A glutamine on a helix of the target, a Uma2 family endonuclease from Cytophagales, marked this binding site: the starting nanobody's CDR3 gathered around it in a cluster of hydrogen bonds. All structures and binding effects described here were computed, and would need confirming by experiment.

Target sequence: MDDVIELTEAEILRGKPMPSRNHSILEGRLSHLILDQYESTFDVLTELDLDLIYGTAIPDICIYPKLTFNWEDDDIIKMTTPPITTIEILSPRQAYEVLASKIRKVYFPSGVQSAWIVMPSVKTVQLFLANDSVQYFRDSIFNDPVTGIELDLKTVFK

Starting nanobody sequence: EVQLLESGGGEVQPGGSLRLSCAASGFTVSTYVMSWYRQAPGKQREWVSTILLSGFTFYAESVKGRFTISRDNAKNTLYLQMSSLRAEDTAVYYCAAAEGRGLGKKSRLYWGQGTLVTVKP

In silico complex, binder last:
């Protein structure tokens, strides 16, 4: 991999690189682990196109309250309601600061209440709260106090 | 031991207001994710509103701007203030509380018995 991160034209339109194998494994596993435990309380949406007041984004995973919808109604192509939580999985072609800046400049100002950055290479999850708090979790029980979601990071990174 | 008891339902004219209460026991309302749901006859139960541990509130699009969820920690009570009521708001309203039961276990949603709200035609 070169010192320069480049995106294809399609990736520029998406606003992020295509996911790697490890990114894809974790996106699926995290979604499963959260749904398996919390499906009665939360909805878990993946690759949702957000059109928020302070910017657009496609977080890997979004946490919402249980949504009511009818499959017979028109679809919502771009969601304007911010999620409770955004979850971003750091890929090899993606700079950490791009995700951290998006949290500070787009997610939190638009009403997101917590944000996670999952870093596969170091088996770590960062939890961002209230814009001023960042907590790190590695080889432990992850806890998001906004939602009450808990995850065993040994299971997440197995 | 977790118990939820709704009250405040009744009949009301269109455009009217009601305040629902949910008295909780066996836990502290500020430590659970608290929600209101409703079920009209012949329909599936639908989500209405949620208040998070942080105090942040969410609303279904159909009730946004008309309903307000709140809690009173001193009385250990959840509220739903309903205004500008419409016929389609007629339903049994349920209080719900979400508990985390530890890692690897499904969280449990506790339900009250419900309180009927009828908006007259």

With each chain numbered sequentially, that glutamine was Gln37. The binder's CDR3 also reached target Asp36, Thr41 and the strand around Leu151. Its CDR2 lay against target Pro65, Ile84 and Gln113, and its framework met the stretch from Pro65 to Thr68. Each step made one substitution in the current lead, initially this design, and was judged against it.

The first step, p.Gly104Arg in CDR3, lowered predicted affinity. The glycine had only grazed target Gln37, and the arginine variant could not be placed reliably on the target. The loop may have needed glycine's small size or backbone freedom, and Gly104 stayed.

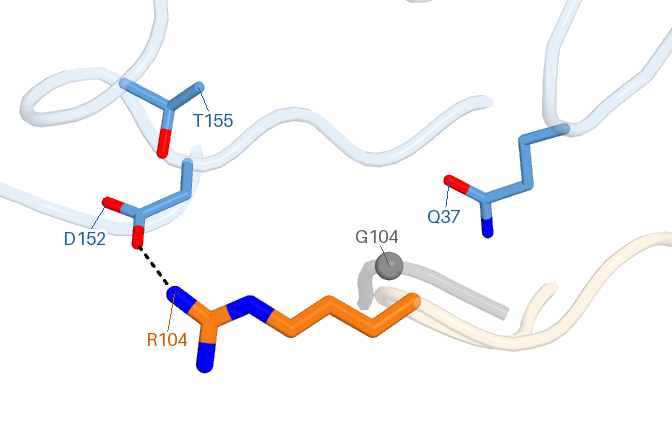
The p.Gly104Arg site, with the old residue in gray, the new side chain in orange and target Gln37, Asp152 and Thr155 in blue. Each close-up shows one of several predicted models, with close polar atoms joined by dashes; a bond that most other predictions lack is treated as absent in the text.

With p.Phe58Asn in CDR2, predicted affinity was also lower. Phenylalanine had rested on target Pro65 and Ile84, whereas the variant had no dependable binding geometry. A small polar amide was probably a poor partner for that nonpolar patch, and it was dropped.

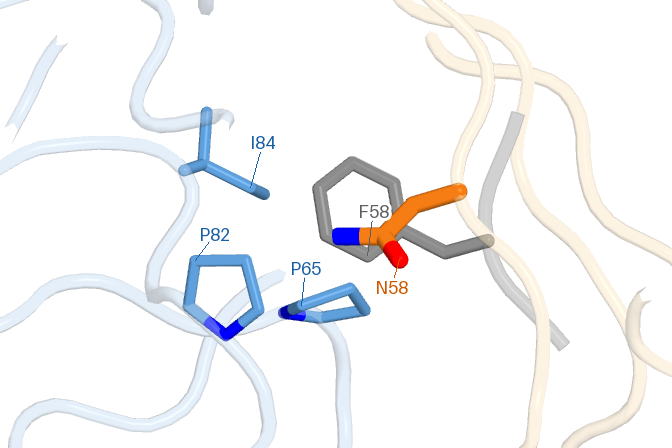
The binder's p.Phe58Asn substitution beside target Pro65, Pro82 and Ile84.

The CDR2 substitution p.Ser54Leu gave higher predicted affinity. Serine had made no consistent contact, but leucine reached target Pro145, plausibly burying more nonpolar surface. In the framework, binder Tyr37 gained a hydrogen bond to the target's Lys66 backbone and contact with its Thr68, while binder Trp47 shifted from target Lys66 to Leu67. This variant became the current lead.

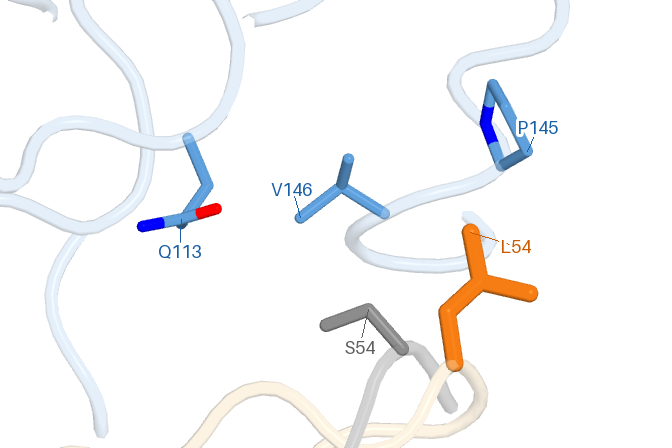
The p.Ser54Leu substitution with target Gln113, Pro145 and Val146.

In CDR3, p.Lys106Gly left predicted affinity far lower. The lysine had formed a salt bridge with target Asp36 and a hydrogen bond to its backbone; without it, no trustworthy complex emerged. Losing the charge pair was a likely cause, though glycine may also have loosened the loop. Lys106 was retained.

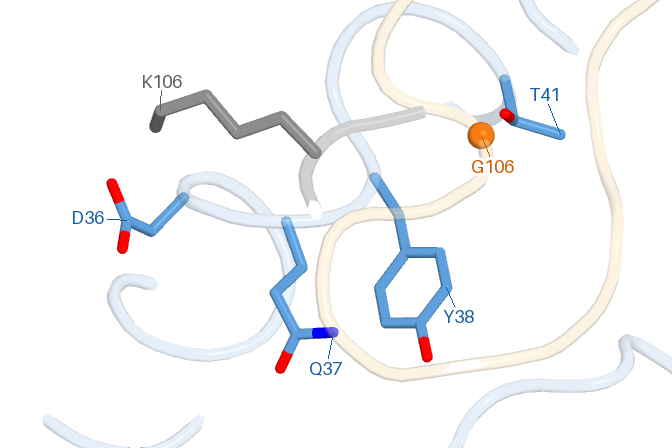
The p.Lys106Gly variant laid onto the earlier design's pose, with target Asp36, Gln37, Tyr38 and Thr41.

Next door, p.Ser107Tyr lowered predicted affinity sharply and was rejected. Through its side chain and backbone, the serine had hydrogen bonded with target Gln37, Ser40 and Thr41. The variant's placement was too uncertain to interpret, but a rigid aromatic ring may not have fitted so close to the helix.

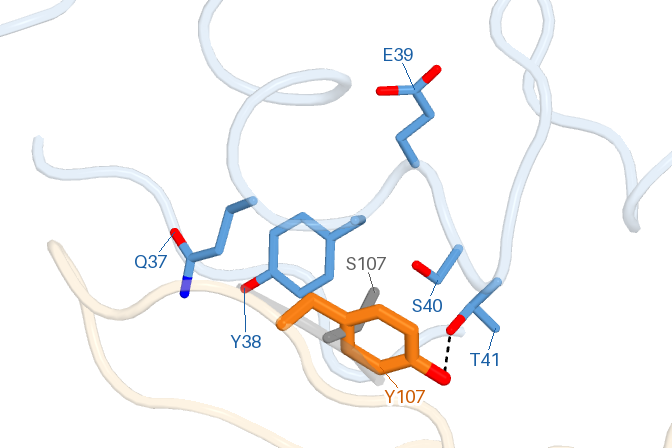
The p.Ser107Tyr substitution alongside target residues Gln37 through Thr41.

After p.Gly100Val, also in CDR3, predicted affinity was higher. Glycine had merely skimmed target Tyr38 and Thr147 to Ile149, whereas valine settled against target Tyr38, Thr41 and Gly148. Its compact, branched side chain seemed to fill space between helix and strand, outweighing binder Arg101's lost contact with target Gly148. Val100 joined Leu54 in the current lead.

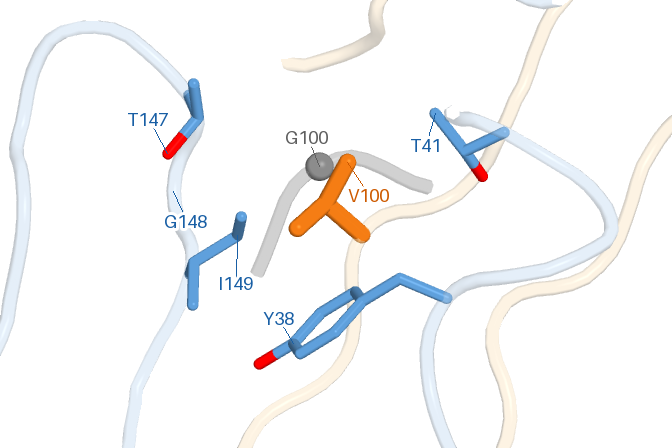
The p.Gly100Val substitution among target Tyr38, Thr41, Thr147, Gly148 and Ile149.

Back in CDR2, p.Leu54Phe resulted in lower predicted affinity. Leucine by now touched both Pro145 and Val146 of the target, and phenylalanine kept only Pro145. Having outranked both serine and phenylalanine, leucine appeared to offer the better combination of nonpolar surface and shape for this loop, and it remained.

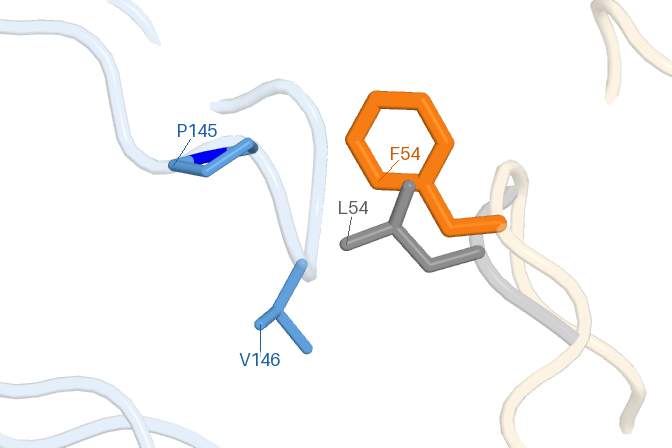
The p.Leu54Phe substitution next to target Pro145 and Val146.

Reversing a CDR3 charge with p.Arg108Glu left predicted affinity about the same. Either side chain only brushed target Ser40, suggesting that charge mattered little at this edge of the interface. The current lead kept its arginine.

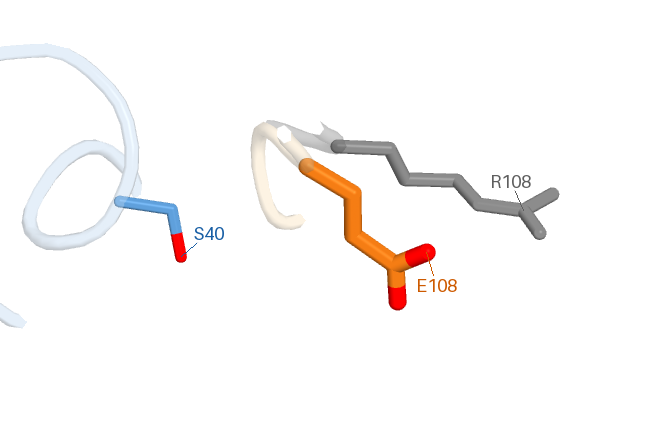
The p.Arg108Glu substitution near target Ser40.

The conservative p.Lys105Arg, in the same loop, made no appreciable difference to predicted affinity. Faint contact with target Gln37 became a hydrogen bond from the binder's backbone, which needed no particular side chain and had been present with lysine in the starting design. The substitution was not carried forward.

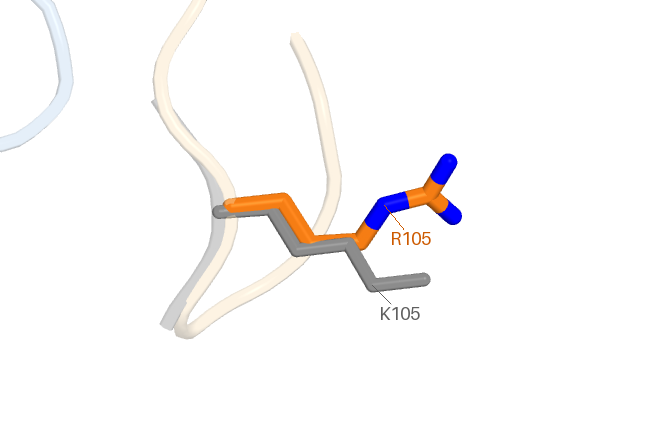
The p.Lys105Arg substitution, with no target residue close enough to be drawn.

With p.Phe56Gly in CDR2, predicted affinity was far higher. The ring had lain against target Gln113 and Val146, and glycine scarcely reached Gln113, but its neighbors gained. Binder Leu52 now met both of those target residues, and binder Leu53 formed a backbone-to-backbone hydrogen bond with Val146, although binder Val33 lost contact with target Thr41. The ring may have held CDR2 away from the surface, or glycine may have allowed a more suitable turn. Gly56 entered the current lead.

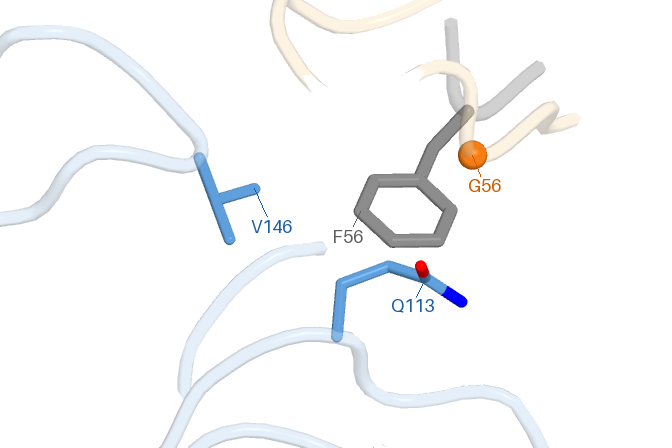
The p.Phe56Gly substitution with target Gln113 and Val146.

On that background, p.Phe58Ile produced higher predicted affinity and was adopted. Phenylalanine had by then been contacting target Pro82, Pro83, Ile84 and Gln113; isoleucine sat on Pro65 and Ile84. Binder Trp47 gained contact with target Thr81, and the backbone of binder Thr57 hydrogen bonded to target Gln113. Taken with the earlier asparagine result, this suggested that the position needed nonpolar character, and that less bulk let neighboring residues settle.

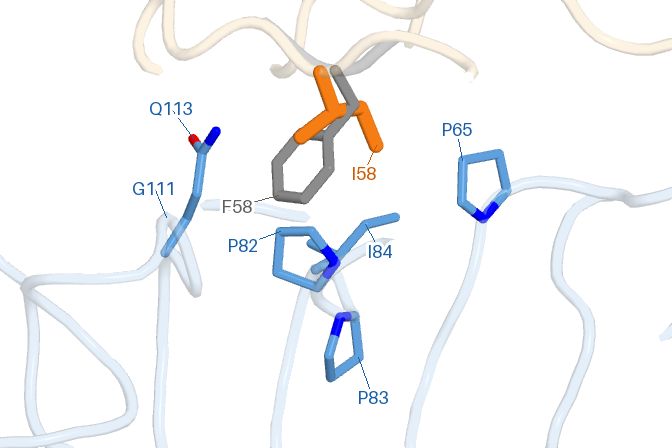
The p.Phe58Ile substitution among target Pro65, Pro82, Pro83, Ile84 and Gln113.

Another CDR2 step, p.Leu52Phe, gave much lower predicted affinity. Phenylalanine touched the same target residues as leucine: Ile84, Gln113 and Val146. However, binder Ile58 lost contact with target Ile84, while binder Gln44 gained a hydrogen bond to the target's Asn70 backbone. Crowding by the ring was plausible, though these changes did not fully explain so large a drop. Leu52 stayed.

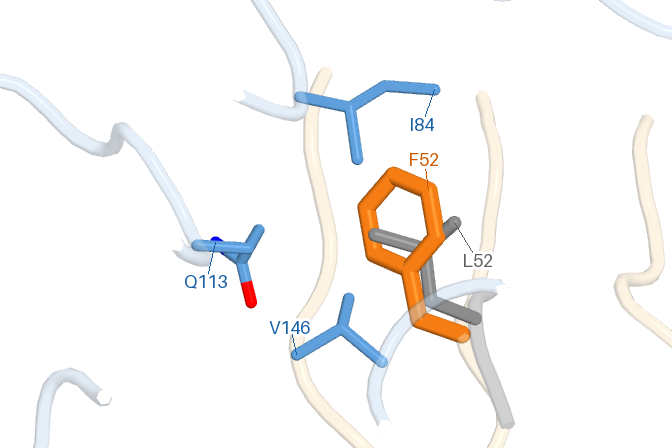
The p.Leu52Phe substitution beside target Ile84, Gln113 and Val146.

Removing a CDR2 hydroxyl through p.Tyr59Phe left predicted affinity essentially level. Both rings made only glancing contact with target Thr81, so the hydroxyl probably contributed little. The bond from binder Gln44 to target Asn70 appeared here too, without evident benefit, and tyrosine was kept.

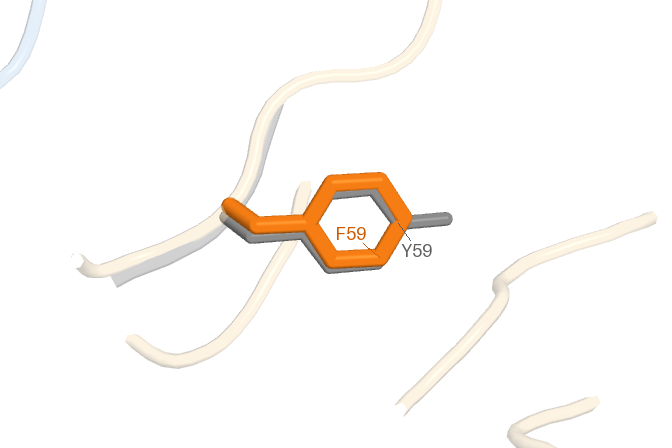
The p.Tyr59Phe substitution, with no target residue within drawing range.

For p.Ser107Lys in CDR3, predicted affinity was roughly unchanged. Lysine preserved the backbone pairing with target Gln37 and contact with Tyr38, but gave up serine's hydrogen bonds to Ser40 and Thr41. Binder Val100 traded target Tyr38 for Thr147, and binder Val33 gained target Phe42; binder Gly102 and Leu103 lost their respective links to target Gln37 and Asp152. A flexible chain could apparently be accommodated where tyrosine's ring could not, so size alone was an unlikely limit. The current lead retained serine.

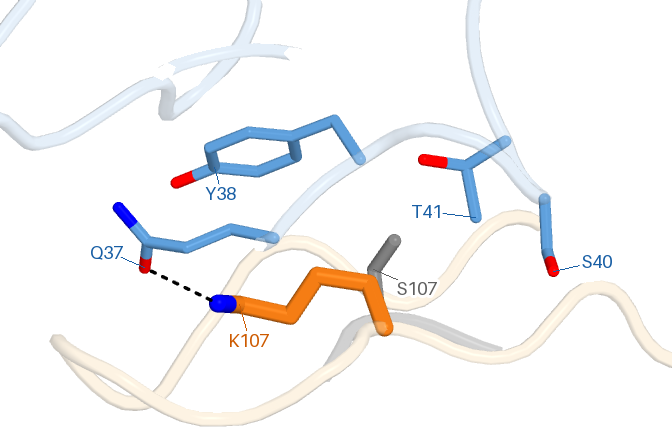
The p.Ser107Lys substitution with target Gln37, Tyr38, Ser40 and Thr41.

In CDR2, p.Thr57Ser had little effect on predicted affinity. The backbone hydrogen bond to target Gln113 faded to a marginal contact, implying that neither this bond nor threonine's methyl group was decisive. Thr57 remained.

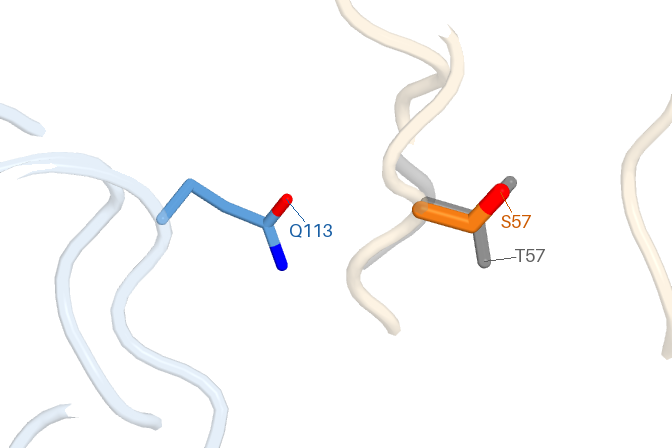
The p.Thr57Ser substitution near target Gln113.

The best design of the series carried p.Ser54Leu/p.Phe56Gly/p.Phe58Ile/p.Gly100Val. Its predicted affinity was far higher than that of the start, and its interface was modelled with confidence.

Final nanobody sequence: EVQLLESGGGEVQPGGSLRLSCAASGFTVSTYVMSWYRQAPGKQREWVSTILLLGGTIYAESVKGRFTISRDNAKNTLYLQMSSLRAEDTAVYYCAAAEVRGLGKKSRLYWGQGTLVTVKP

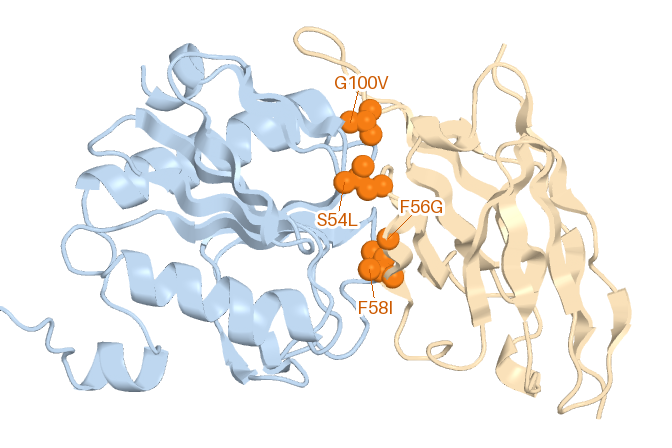
The whole final complex, with the target in pale blue, the binder in pale orange and the side chains that differ from the start as orange spheres.

Overall, the predictions favored a binder that combined a polar grip on the target's helix with close aliphatic packing beside it. In CDR3, that meant backbone hydrogen bonds to target Gln37, a lysine at 106 facing target Asp36, a compact valine at 100 near target Tyr38 and Gly148, and glycine at 104. Serine or lysine served at 107. Binder Leu103 on the target's strand and framework Trp47 near target Pro65 also sat in the interface, but were never varied.

In CDR2, the predictions favored leucines at 52 and 54 against target Val146 and its surroundings, isoleucine at 58 on target Pro65 and Ile84, and glycine at 56, which seemed to let the loop approach. Binder positions 57, 59, 105 and 108 each tolerated the one alternative tried. The choices to avoid, by predicted affinity, were aromatic rings at binder positions 52, 54, 56 and 107, a small polar residue at 58, arginine at 104, and removal of the lysine side chain at 106.